Side-chain substitutions in a minibinder against a bacterial flavodoxin-like protein

The target is a bacterial flavodoxin-like protein with the sequence: MTMQTTIVYAHPYEGSLNHAILERLVATLEAKGHPVTVLDLYADQFNPVLSAADLAVYGEGKTTDSQVERYVQILDQTEQIIFIYPIWWYDMPAIMRGFLDKVLLPKSAFETENQRLLASRQVRKTYIFTTSAASTEDLEQVFGDPIRGTTMAGTFKDVGFLNPIWYNLGGIGHISQEEIDVYLATLSSRV

The starting binder, an 89-residue helical miniprotein, has the sequence: MDEEFIKELEEIFSKYPVASKMKTLLKLLKYFASDQGKSLSEVVDDDEDVEFLIRQMKDPESATEEDFKRAFEIFKKNIKNFLKNKNQQ

Computed backbone of the complex, before any changes:
Amino acid sequence: MTMQTTIVYAHPYEGSLNHAILERLVATLEAKGHPVTVLDLYADQFNPVLSAADLAVYGEGKTTDSQVERYVQILDQTEQIIFIYPIWWYDMPAIMRGFLDKVLLPKSAFETENQRLLASRQVRKTYIFTTSAASTEDLEQVFGDPIRGTTMAGTFKDVGFLNPIWYNLGGIGHISQEEIDVYLATLSSRV
Amino acid sequence: MDEEFIKELEEIFSKYPVASKMKTLLKLLKYFASDQGKSLSEVVDDDEDVEFLIRQMKDPESATEEDFKRAFEIFKKNIKNFLKNKNQQ
């Protein structure tokens, strides 16, 4: 089954491993017939700061940032979503945090009922592809498993990014080029 | 798509010495199994194949090209089991 696919991508450097992951995933998804839209936050010069003016209209499900308006419209058509970013300081980079802060607006992303957040969307499949200097095992066992514990269990659940899977390539700087090449090859089987 | 993936892996592995590629392949097999919450014996159908893989894991530095080819054939024979993901179940 083909799905309208949105990729939210955050890395400033085209030579990065995150960019290689992006290119491989786009090629794989398109070869399987999925329509793909890439939200390249750095290339779009996305402003991650939720301003006082934005906050003033947030509760109405509104924004003063036209880029946010565009992203919301793309998410409204999204059937599967993929996040690609490096883990910096054990979590997502600021620009990706800003995406969550600004784009997940009331009404379009969630509603409040009885002091709970209920998702407004049903995005059927969610992937998170990250890279890290720390090993995946350490992120899970030593550093509190933050991707699963907060991003997936909290944010994604609240906004209807369903059935999330986290794939992390850990040990960047220490793993061999062979291991990187094999990892990139496996992406065709993961999505 | 399995066929294209297998061809790509073959091309990658052809560039590396046998001990290196055996080590990488064995890590990959364990990763696919553990991603499903399974052991190798749960994804590889043949008990003799499981025993062979376990022996290679103890000393991949001693692997011959014939050992690597055998390990890769085991992966290919069980490709459907290795490439299941949680969303397909």

All structures and outcomes described here are computed predictions, plausible but unconfirmed by experiment.

The site centres on a helix near the target's C-terminus. Its exposed face begins with the acidic E178, E179 and D181, passes through an uncharged stretch at V182, A185 and T186, and ends at S189 and R190. Around it the target presents R24, the acidic pair E137 and E140, and a region of strand and loop bearing K125, Y127, N163, I165 and Y167.

The starting binder covers this helix with its own first and second helices. Binder residues L9, I12, F13, T24 and L28 gather around target V182, while S20, T24 and K27 make polar contacts with the acidic end. Each variant is made from the working design, meaning the best design so far, and compared with it.

The first variant carries S34R, in the binder's second helix, and comes out ahead in the prediction. The serine has no lasting contact with the target, whereas arginine lies against target E137 and forms salt bridges with E137 and E140. A long, positive side chain suits this acidic patch, which probably explains the gain. Nearby, target R190 changes partners, losing binder Y31 and pairing with binder D35. S34R enters the working design.

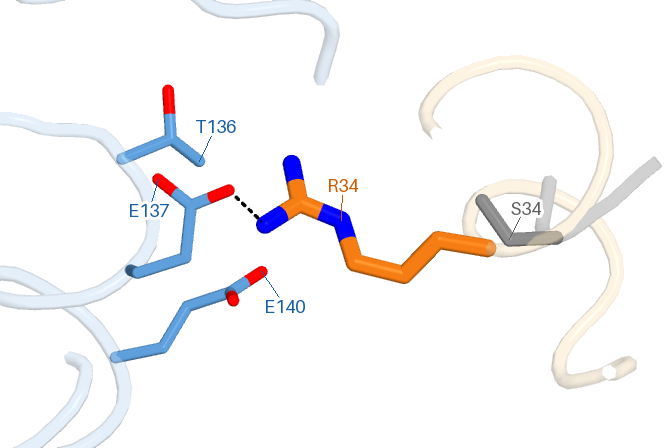
S34R is shown with the old side chain in gray, the new one in orange, and target T136, E137 and E140 in blue. The close-ups each come from a single predicted structure, whose polar contacts are dashed; the discussion ignores those that don't recur across predictions.

With R34I at the same position, the modelled interaction gets weaker. Isoleucine is short, branched and uncharged, and it keeps neither the salt bridges to target E137 and E140 nor the packing against E137. Hydrophobic bulk appears to be no substitute for reach and charge, and the arginine stays.

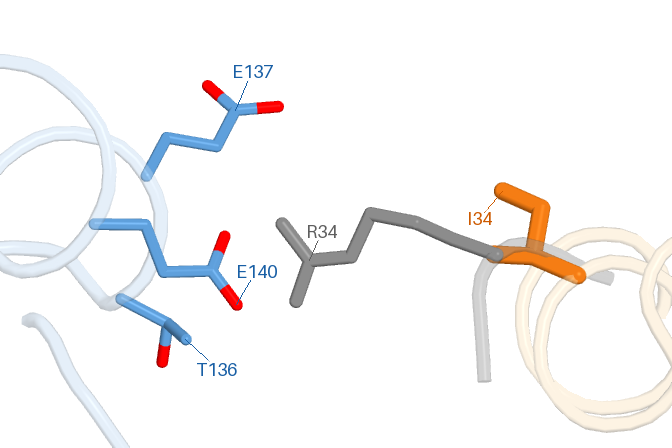
R34I is shown beside target T136, E137 and E140.

F32L, also in the second helix, leaves the prediction about where it was. Phenylalanine rests on target T186, while the smaller leucine only grazes R190, and binder Y31 regains its packing against R190. The lost and gained contacts may roughly cancel. The working design keeps F32.

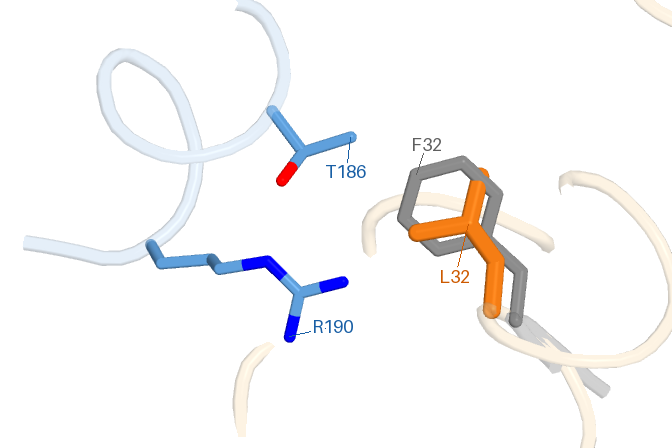
F32L is shown with target T186 and R190.

The variant N87H, in the binder's C-terminal tail, is about level with the working design by the score. Although N87 meets target K125 and I165 in the starting complex, it has no steady partner in the working design. Histidine settles against target N163, while binder R34 loses its packing on target E137. The exchange brings no clear benefit and is not adopted.

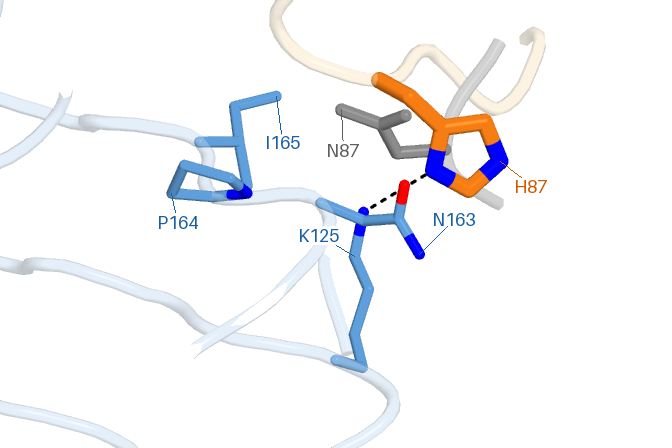
N87H is shown with target K125, N163, P164 and I165.

Placing I12Y in the first helix gives a variant predicted to bind far more weakly. Isoleucine fits against target D181 and V182 in the middle of the interface. The tyrosine variant cannot be placed with confidence, so there are no reliable new contacts to interpret. A reasonable inference is that the large ring does not fit where the helices meet so closely. I12 is retained.

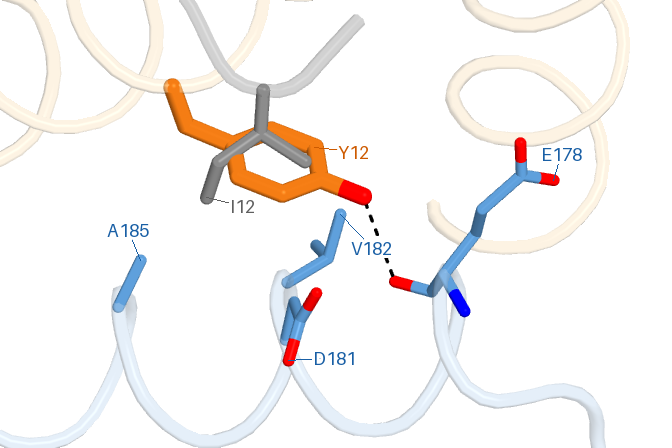
I12Y is shown with target E178, D181, V182 and A185.

S20F, early in the second helix, is inferior by the score. The serine hydroxyl forms a hydrogen bond with target E178, which a phenylalanine side chain cannot do. The new geometry is again uncertain, but a bulky nonpolar ring would be expected to make a poor neighbour for a carboxylate. The serine remains.

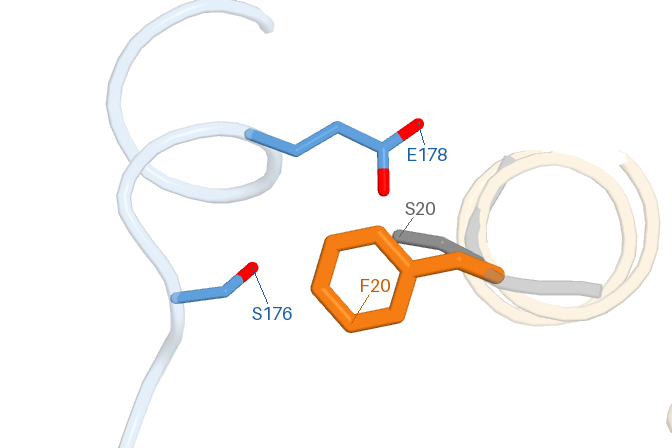
S20F is shown near target S176 and E178.

The next variant has F5L, in the first helix, and is predicted to bind more tightly. Phenylalanine lies across target A185 and T186. Leucine keeps the contact with A185, and binder L28 now packs against T186. The smaller aliphatic side chain may let the helices settle together more comfortably, although the contacts change too little to establish this. The working design now carries F5L and S34R.

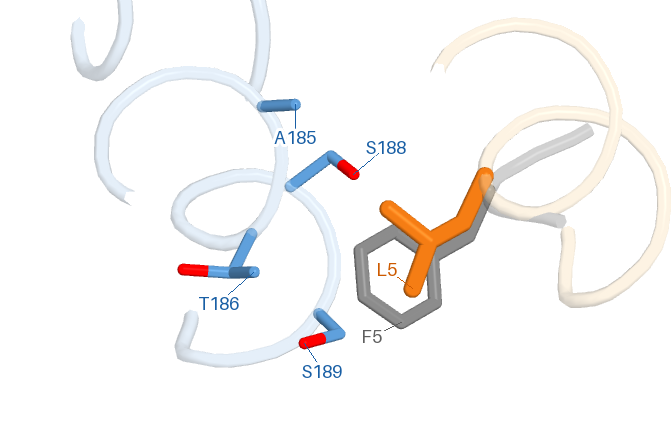
F5L is shown with target A185, T186, S188 and S189.

Shortening a nearby acidic side chain by E8D puts the variant behind in the prediction. Glutamate forms a salt bridge with target R24 and lies against A185. Aspartate, one methylene shorter, loses the bridge and hardly reaches A185, and a new contact between binder L5 and target T186 does not make up the difference. Since the charge is unchanged, length seems to be what matters. E8 is kept.

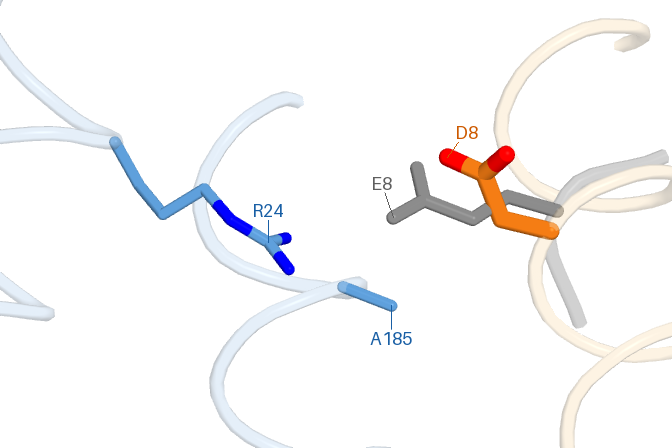
E8D is shown with target R24 and A185.

The substitution R34M weakens the modelled interaction. Methionine has much of arginine's length and flexibility, yet it finds no stable contact with the target, and the salt bridges to E137 and E140 disappear. Taken with serine and isoleucine, it suggests that this patch rewards positive charge and that length alone is insufficient. R34 stays in place.

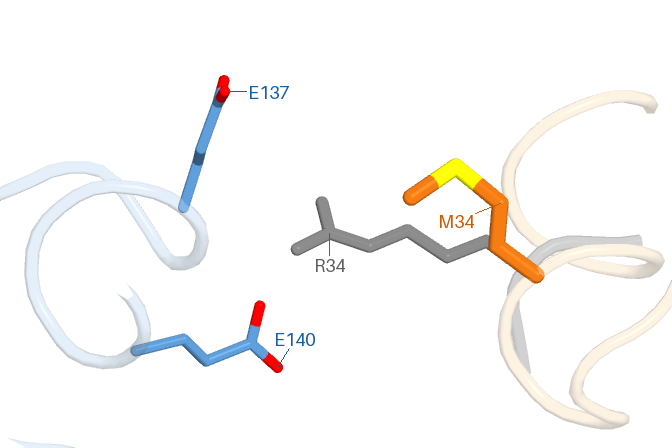
R34M is shown beside target E137 and E140.

Y16K, in the loop joining the binder's first two helices, comes out far behind. The tyrosine ring lies against target E178, which lysine only brushes, and binder L5 picks up target T186. Lysine might look a natural partner for the acidic end of the target helix, but no salt bridge forms. The broad ring probably supplies packing, and perhaps support for the loop, that a flexible chain cannot. The tyrosine is retained.

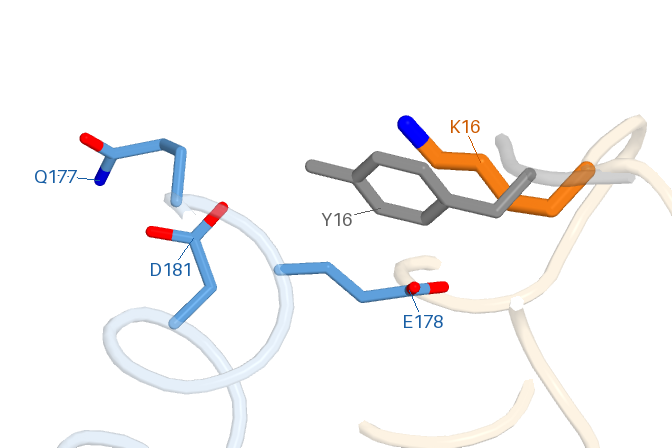
Y16K is shown with target Q177, E178 and D181.

In the fourth helix, L83V makes no appreciable difference to predicted binding. Both leucine and valine touch target S189, and target T186 trades its contact with binder L28 for one with L5. This peripheral position seems to tolerate either aliphatic side chain, and the working design is left as it is.

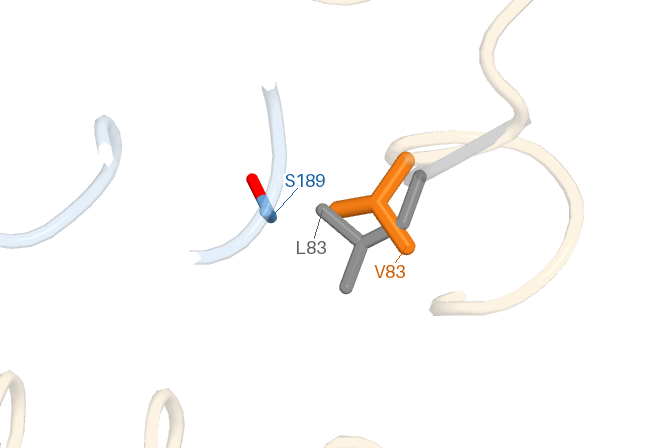
L83V is shown next to target S189.

A variant combining L29M and F32L in the second helix is far superior by the score. Binder position 29 has no persistent target contact as either leucine or methionine. At position 32, packing on target T186 gives way to a glancing contact with R190. Elsewhere, binder L28 loses T186, and N85 in the binder's tail comes to rest on target I165.

These contacts do not readily explain so large a gain. F32L alone was neutral, but in a design that still had F5, and L29M has not been tested alone, so neither can take the credit. The pair may repack the binder in a way that presents its tail better to the target. Both substitutions join the working design.

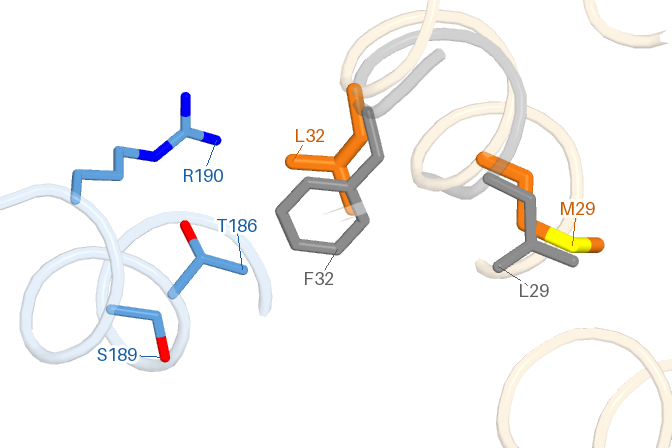
L29M and F32L are shown with target T186, S189 and R190.

When N85P and N87D are made together in the tail, the modelled interaction gets much weaker. In the working design, binder N85 lies on target I165 and hydrogen-bonds to Y167 and the backbone of R190. Binder N87 sits against target K125, Y127 and I165, bonding through its own backbone to K125 and also to the backbone of N163. Neither replacement holds any steady contact with the target.

The loss spreads along the tail. Binder K86 leaves target N163 and P164 and approaches the like charge of target R148, and binder Q88 loses its hydrogen bond to the backbone of target S189. Proline restricts the main chain and aspartate replaces a neutral amide with a negative charge, so either could dislodge the segment. Both asparagines are kept.

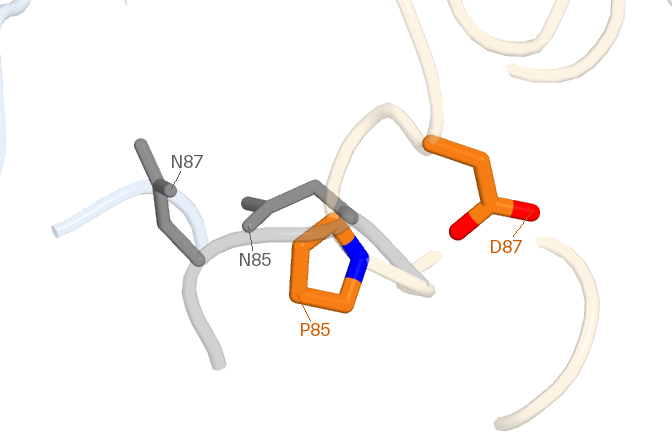
N85P and N87D are shown with the old binder laid onto the new pose.

I54L, in the third helix, leaves the modelled interaction essentially unchanged. Neither residue engages the target, and the binder appears to accommodate either isomer at this position. The substitution is not carried forward.

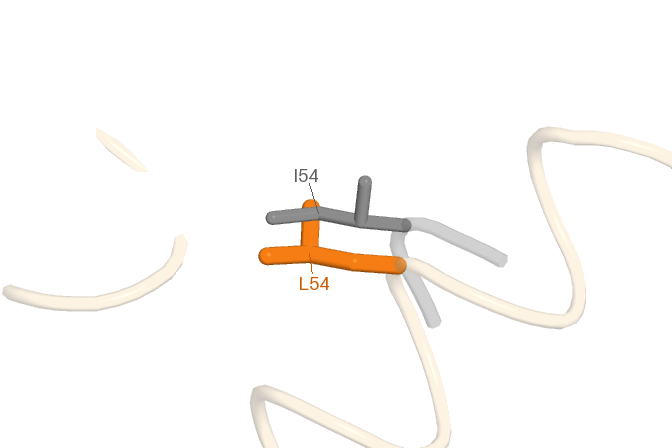
I54L is shown, with no target residue close enough to be drawn.

The variant pairing L5F with R34A is predicted to bind much more weakly. Phenylalanine touches target A185 and T186, just as leucine does in the working design, while alanine gives up arginine's packing and salt bridge with target E137. Farther away, binder L83, N85 and K86 lose their packing against target S189, I165 and N163, respectively. The result agrees with the earlier preferences for leucine and arginine, but the loss cannot be divided between the two substitutions. Neither is adopted.

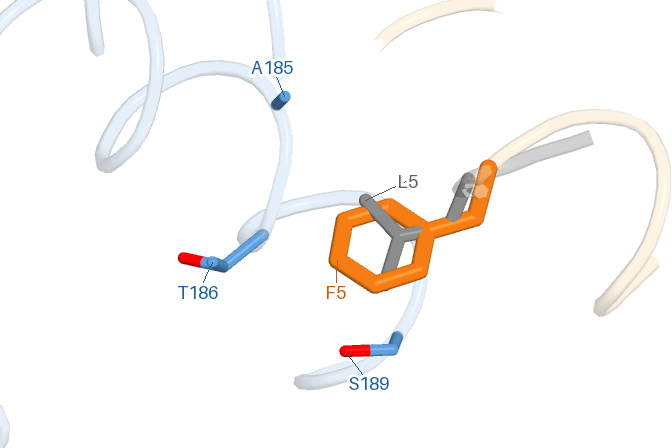
L5F is shown with target A185, T186 and S189.

The best design of the series carries F5L, L29M, F32L and S34R. It comes out far ahead of the starting binder, and its interface is predicted with confidence.

Its sequence is: MDEELIKELEEIFSKYPVASKMKTLLKLMKYLARDQGKSLSEVVDDDEDVEFLIRQMKDPESATEEDFKRAFEIFKKNIKNFLKNKNQQ

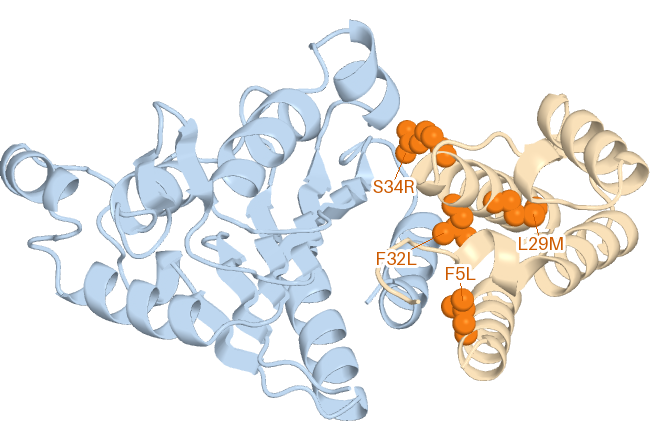
The whole final complex is shown with the target in pale blue, the binder in pale orange, and the side chains that differ from the start as orange spheres.

Against this target, the predictions favor a closely fitted nonpolar centre. Binder L9, I12, F13 and L28 surround target V182, and of these only position 12 was varied, where tyrosine fares far worse than isoleucine. Leucine is likewise preferred to phenylalanine at binder position 5, over target A185 and T186. A ring is favored at binder position 16, however, where tyrosine covers target E178 while the small hydroxyl side chains of binder S20 and T24 hydrogen-bond to it.

Around that centre, the predictions favor charged side chains long enough to meet their partners: glutamate at binder position 8 for target R24, and arginine at position 34 for the patch at target E137. Binder K27 and D35 pair with target E179 and R190, though their contributions are untested. Also favored are M29 and L32 as a pair, and a tail whose N85 and N87 lie along the target's strands around I165. The substitutions tried at binder positions 54 and 83 matter little. What the predictions advise against in the binder is aromatic bulk at 5, 12 or 20, a shorter acid at 8, lysine at 16, an uncharged residue at 34, and the combination of proline at 85 with aspartate at 87.